Reading a nanobody interface on an XRE-family regulator

The surface covered by the nanobody was a patch of helices, partly hydrophobic and partly charged, together with an acidic loop near the target's C-terminus. The target was the XRE-family helix-turn-helix domain of a DNA-binding transcriptional regulator from Lactonifactor. All structures and effects on binding described here were computed with a model, and none was measured.

Target sequence: MEEKQTEIWSRIGANLRNCRQVQGLTQEELGNRLGVTRNYICSLEKGKCNPTVERIWKISKILDVSMETILRGTEDAVED

Starting nanobody: QVQLQESGGGLVQAGGSLRLSCKASGIVSSISVTTWYRQAPGKERELVALIFRSGITDTVDSVKGRFTISRDNVQNTVYLEMNNLKPEDTAVYYCNAFISRTGTSYWGQGTQVTVSS

Structure prediction before any mutation:
Amino acid sequence: MEEKQTEIWSRIGANLRNCRQVQGLTQEELGNRLGVTRNYICSLEKGKCNPTVERIWKISKILDVSMETILRGTEDAVED
Amino acid sequence: QVQLQESGGGLVQAGGSLRLSCKASGIVSSISVTTWYRQAPGKERELVALIFRSGITDTVDSVKGRFTISRDNVQNTVYLEMNNLKPEDTAVYYCNAFISRTGTSYWGQGTQVTVSS
Repeated sequence: MEEKQTEIWSRIGANLRNCRQVQGLTQEELGNRLGVTRNYICSLEKGKCNPTVERIWKISKILDVSMETILRGTEDAVED
Repeated sequence: QVQLQESGGGLVQAGGSLRLSCKASGIVSSISVTTWYRQAPGKERELVALIFRSGITDTVDSVKGRFTISRDNVQNTVYLEMNNLKPEDTAVYYCNAFISRTGTSYWGQGTQVTVSS
């Protein structure tokens, strides 16, 4: 069921939005750097896209953040 | 708290295949995402593939259709099956285990893959 993937992408989208805002970039400015539209960035941040890991990796380089930062909270482990 | 040991690298001719292993020990139930990276001489480390705890996987476009990431939960090992290898795949391959609850990750030592033409 795609609902688990949707939850992962929603968390990633929220993390990306936070990272973008910390950098002080508008959605349009990030879109320009990535070569996509502002609307794409908006959809991505809302978890409405199903981005490839390569796209996420490129965004991490643009925002100068780690993949760990972007992946935070996507799947929590069971604590022993 | 988590230790990773890569293995399976080596020298292979173009068109050949290798399977890398990333064996995890310690508190392995805490791992949320396992990722393979690679670093060629003189280049930055780059992402290759990842697998989430849920089993969702993805690979970068340059290796899609040639590399497959998978996991064996009994052996606590994540594999990178590499087929139709090309000289540009030559690199040290690293696995990374990310624990999303704490934001902490652990790295293996790396394993060399060399593809000759």

Residues were numbered sequentially along each chain, without an antibody numbering scheme. At the start, the binder's framework lay over target V53, E54, W57 and K61. CDR2 reached the target's N-terminal helix, CDR3 ran along target E68, L71 and R72, and all three CDRs met target E75. Each round edited the best design so far, called the reference, and was compared with it.

Round 1 made the edit S32D in CDR1, and the calculation disfavored it. The serine had rested against target E75. The aspartate kept that contact and also reached target V78, while a backbone hydrogen bond to target R72 passed from binder S100 to T102. Placing a carboxylate beside a glutamate may have cost more than the added contact returned.

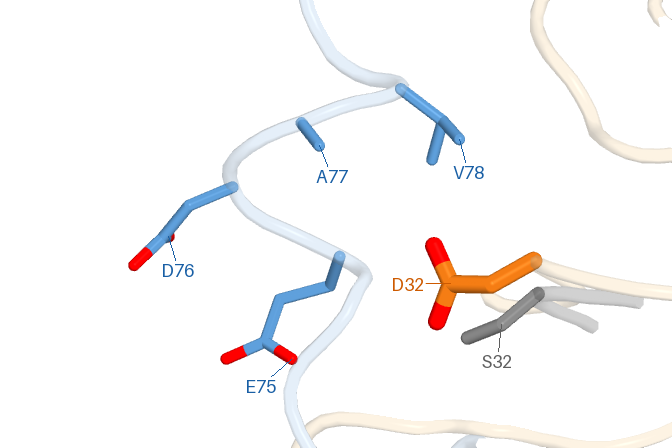
S32D is shown near target E75, D76, A77 and V78, with the old side chain gray, the new one orange and target residues blue. Dashes in these pictures mark polar contacts in a single prediction; the text follows the consensus of the predictions, so the two can differ.

In round 2, F98H in CDR3 left the nanobody less likely to bind, by the model. The phenylalanine had lain across target E68, L71 and R72, whereas the histidine reached only E68 and L71. Binder S100 gained a hydrogen bond to the backbone of target L71, but it and R101 lost their backbone bonds to target R72. The smaller, more polar ring probably covered this patch less well.

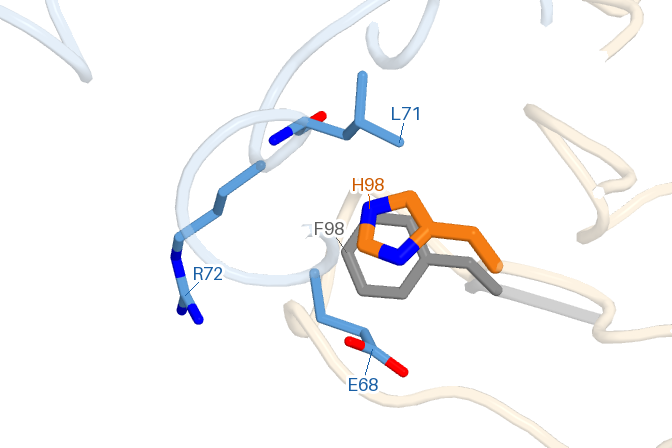
F98H is shown with target E68, L71 and R72.

The CDR2 edit I56T, in round 3, was disfavored by the calculation. Isoleucine had leaned on target K4 and Q5, but threonine only grazed Q5, and binder R101 lost its backbone bond to target R72. Both side chains branch at the beta carbon, so branching alone did not seem sufficient without isoleucine's nonpolar reach.

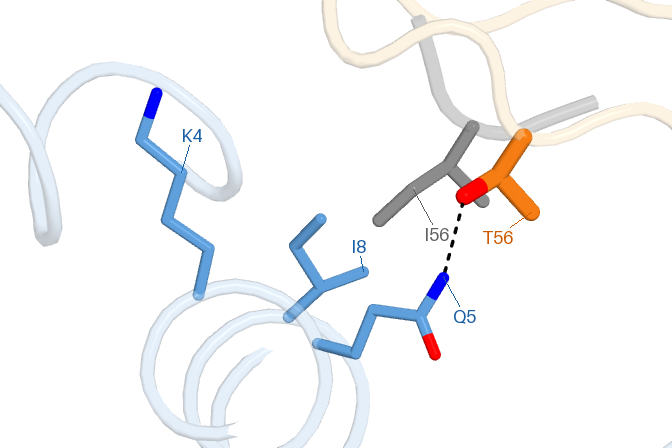
I56T is shown with target K4, Q5 and I8.

Round 4 put G103Y into CDR3, and the predicted likelihood of binding stayed about the same. The glycine had scarcely met target R72. The tyrosine spread over target E68, T69 and R72 and hydrogen-bonded to T69, but binder S100 and R101 lost their backbone bonds to R72. Gains and losses may have canceled, and the starting design remained the reference.

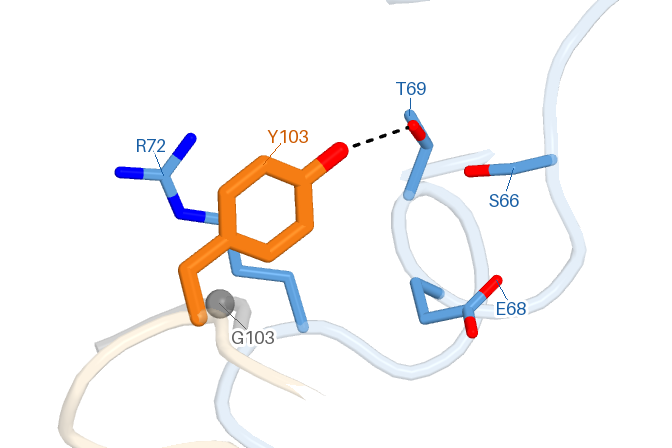
G103Y is shown with target S66, E68, T69 and R72.

Round 5 combined S30F in CDR1 with S100E, R101K and G103E in CDR3, a set the calculation strongly disfavored. The model could no longer place the nanobody reliably. Binder S30 had made no consistent contact, but S100 had bonded to target R72 and the backbone of E75, with R101 and G103 also near R72. New glutamates close to the acidic loop were a plausible cause, though no single edit could be blamed.

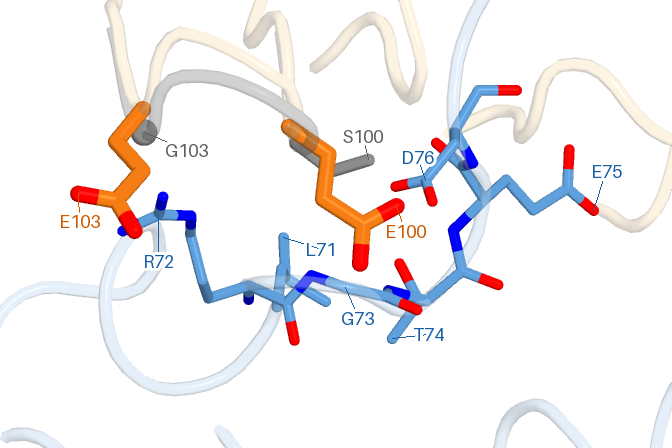
S100E and G103E are shown near the target stretch from L71 to D76, with the variant laid onto the earlier design's pose.

With F52L in round 6, the nanobody became far less likely to bind, by the model. This CDR2 phenylalanine had spanned target I8, L71 and E75, linking the N-terminal helix to the C-terminal region. With leucine, no dependable complex emerged. Leucine is also hydrophobic, so the site probably needed the size and flat shape of the ring.

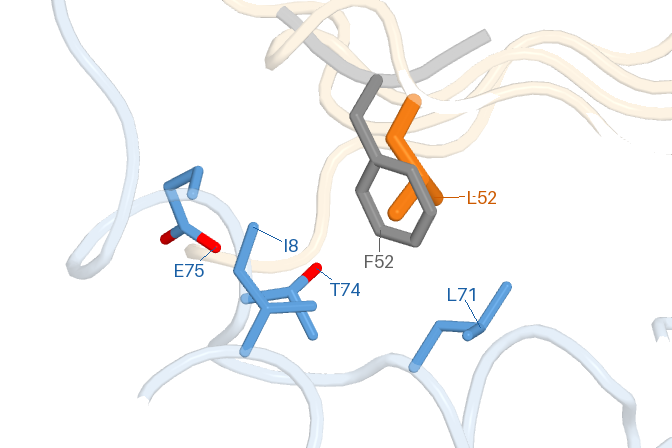
F52L is shown with target I8, L71, T74 and E75.

Round 7 tested R101K alone in CDR3, and the calculation neither favored nor disfavored it. Arginine had made a backbone hydrogen bond to target R72, while lysine only brushed target R72 and D76. The arginine side chain apparently contributed little that lysine could not, and this edit by itself did not account for round 5. The reference was unchanged.

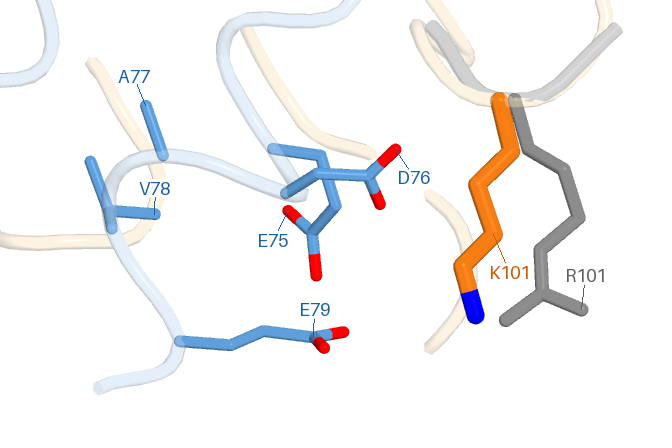
R101K is shown beside target E75, D76, A77, V78 and E79.

Round 8 brought together S30T, S54F, F98H and S105K, spread over the three CDRs, and predicted binding became much less likely. In the reference, binder S54 had a backbone bond to target E75, F98 covered the patch around target L71, and S105 hydrogen-bonded to target E68. The variant gave no trustworthy arrangement to inspect. F98H alone had done less damage, so the other edits probably contributed, in unknown shares.

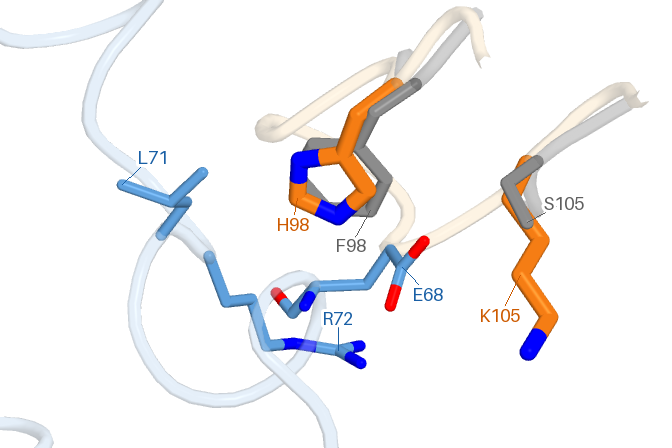
F98H and S105K are shown with target E68, L71 and R72.

The calculation came out heavily against D58F, the CDR2 edit of round 9. The aspartate had sat against target V53 and hydrogen-bonded to its backbone. With phenylalanine, the model found no convincing way to dock the nanobody. Although valine might seem to invite a hydrophobic neighbor, the ring could not accept that hydrogen bond and may also have been too bulky.

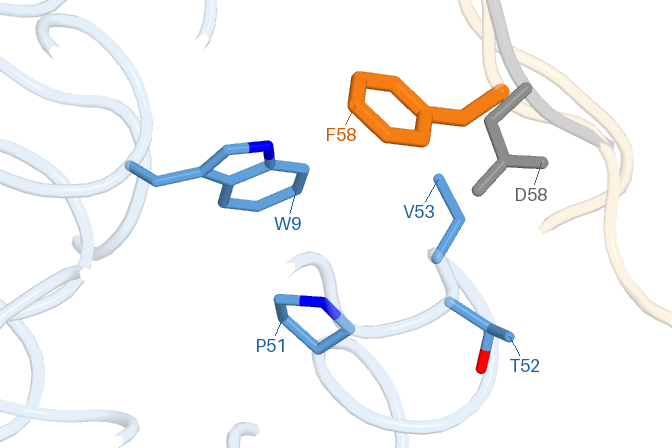
D58F is shown with target W9, P51, T52 and V53.

Round 10 introduced N96R at the base of CDR3, and it was strongly disfavored. Asparagine had hydrogen-bonded to target E68. Arginine lay against the same glutamate and formed a salt bridge, but binder S100 and R101 lost their backbone bonds to target R72. The long side chain may have displaced the loop. Since the same bonds had been lost without penalty in round 4, the contacts did not fully explain so large a drop.

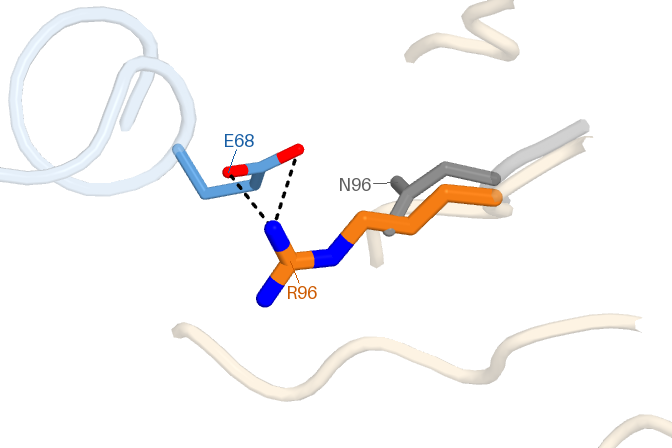
N96R is shown with target E68.

In round 11, R101W made the nanobody more likely to bind, by the model. The arginine's backbone bond to target R72 gave way to a tryptophan lying along target D76, A77 and V78, and binder R53 gained a salt bridge with target E75. Given the neutral result with lysine, this position seemed to profit more from a broad ring over the tail than from positive charge. This variant became the reference.

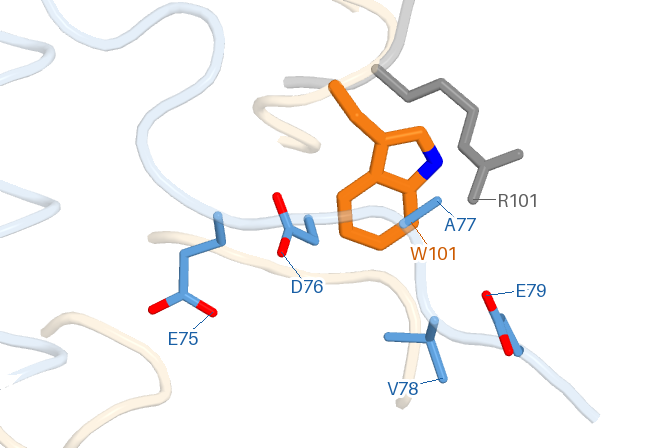
R101W is shown beside target E75, D76, A77, V78 and E79.

Round 12 added S32V to that reference, and the calculation disfavored it by a wide margin. Serine had been in contact with target E75, while the valine variant could not be positioned with confidence. Taken with S32D, this suggested that the spot suited a small, uncharged polar side chain, and tolerated neither negative charge nor a nonpolar branch well.

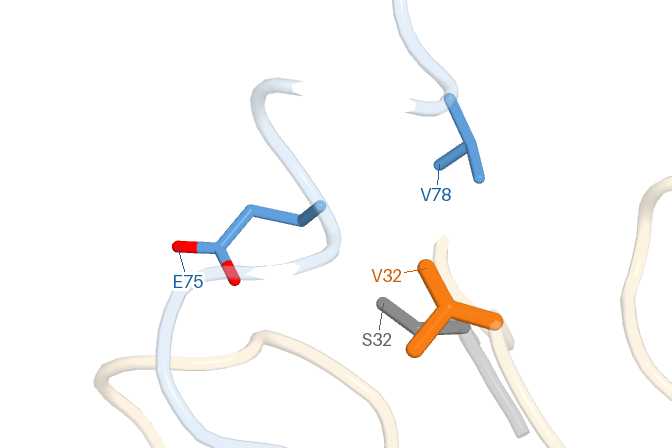
S32V is shown with target E75 and V78.

By the model, binding was far less likely after I56L in round 13. Leucine touched target Q5 just as isoleucine had, and binder S100 even gained contact with target R72, so the contacts did not explain the result. With both threonine and leucine faring worse, the position may have needed isoleucine's particular combination of shape and hydrophobicity.

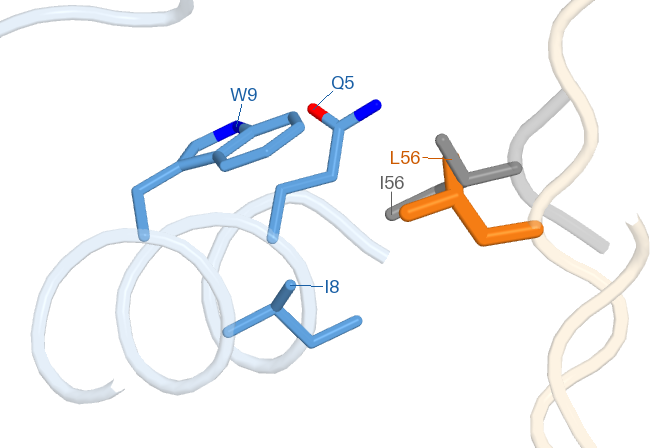
I56L is shown with target Q5, I8 and W9.

Round 14 made the CDR2 edit S54N, which the calculation favored. In the current reference, the serine had only faint contact with target M1, I8 and E75, and the asparagine merely skimmed I8. Elsewhere, binder S32 gained a hydrogen bond to target E75 and W101 came to rest on that glutamate, while S100 lost its contact with target G73. The benefit may therefore have been indirect, through a better seating of the loops around E75. S54N joined R101W in the reference.

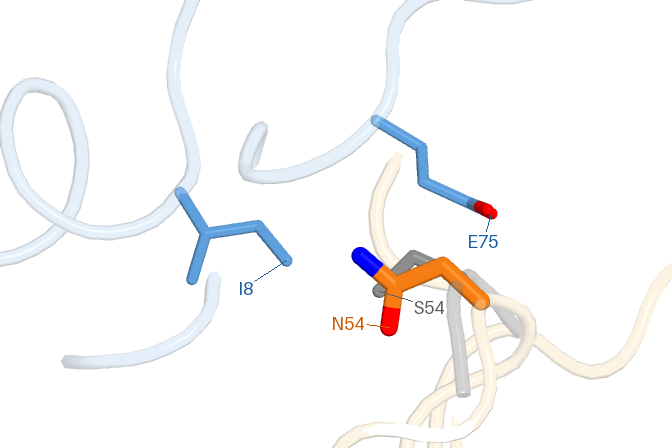
S54N is shown with target I8 and E75.

Round 15 paired F52Y in CDR2 with F98S, T102I and S105L in CDR3, and the model rated the result much less likely to bind. No reliable complex was predicted. Binder F52 had covered target I8 and L71, F98 had covered target E68, L71 and R72, and S105 had bonded to E68, while T102 was peripheral. Altering both phenylalanines around L71 was a plausible cause, in keeping with rounds 2 and 6, but these edits were not tested separately.

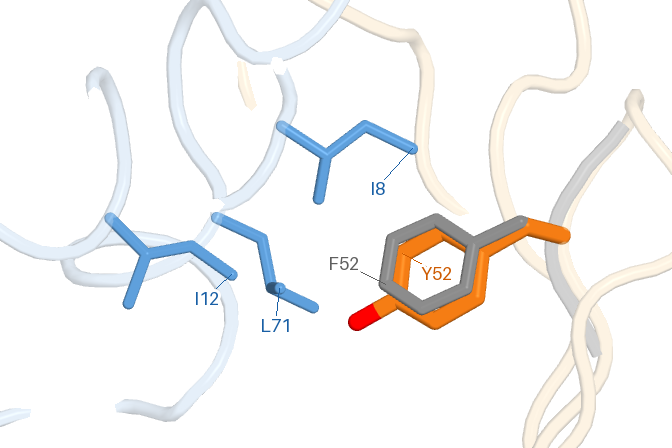
F52Y is shown with target I8, I12 and L71, with the variant laid onto the earlier design's pose.

Round 16 combined V28T in CDR1, L50I and T57P in CDR2, and S105A in CDR3, and the set was favored by the calculation. Binder positions 28 and 57 made no lasting target contact before or after. I50 lay against target V53 as leucine had, and A105 stayed against target E68 without the serine's hydrogen bond. Binder F52 now also reached target W9, N54 bonded to target Q5, and S100 bonded to target T74. Proline may have stiffened CDR2 in a useful shape, but no edit could be credited individually. All four were kept.

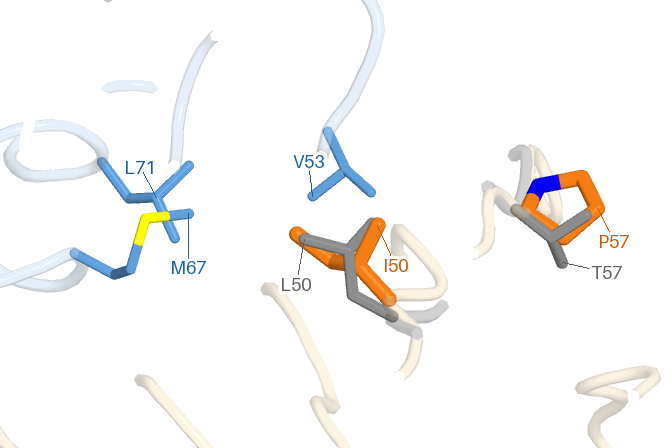
L50I and T57P are shown with target V53, M67 and L71.

That variant was the best overall, carrying V28T, L50I, S54N, T57P, R101W and S105A. Its interface was modelled with confidence, and it was predicted to be far more likely to bind than the starting nanobody.

Final nanobody: QVQLQESGGGLVQAGGSLRLSCKASGITSSISVTTWYRQAPGKERELVAIIFRNGIPDTVDSVKGRFTISRDNVQNTVYLEMNNLKPEDTAVYYCNAFISWTGTAYWGQGTQVTVSS

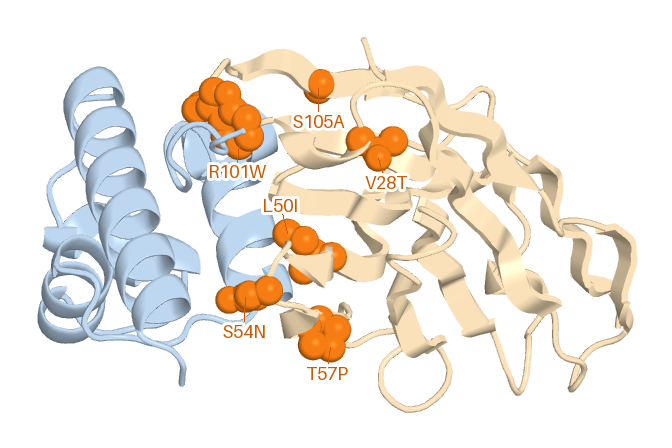
The whole final complex is shown with the target pale blue, the binder pale orange and the side chains that differ from the start as orange spheres.

For this target, the predictions favored a hydrophobic center, with binder F52 over target I8, W9 and L71, and F98 over target E68, L71 and R72. Beside it, they favored isoleucine at binder 56 against target Q5, and compact hydrogen-bonding side chains at D58 and N96, facing the backbone of target V53 and the side chain of E68. The target's acidic loop was best served by tryptophan at binder 101, with S32, R53 and S100 supplying polar partners around target E75 and asparagine at 54 nearby. Framework contacts from binder Y37 and L47 to target W57, and from binder E44 to target K61, persisted but were never tested by an edit.

The predictions argued against shrinking either phenylalanine, reshaping I56, putting aspartate or valine at binder 32, and introducing phenylalanine at 58 or arginine at 96. They favored preserving the fit at the center and adding aromatic surface along the target's tail.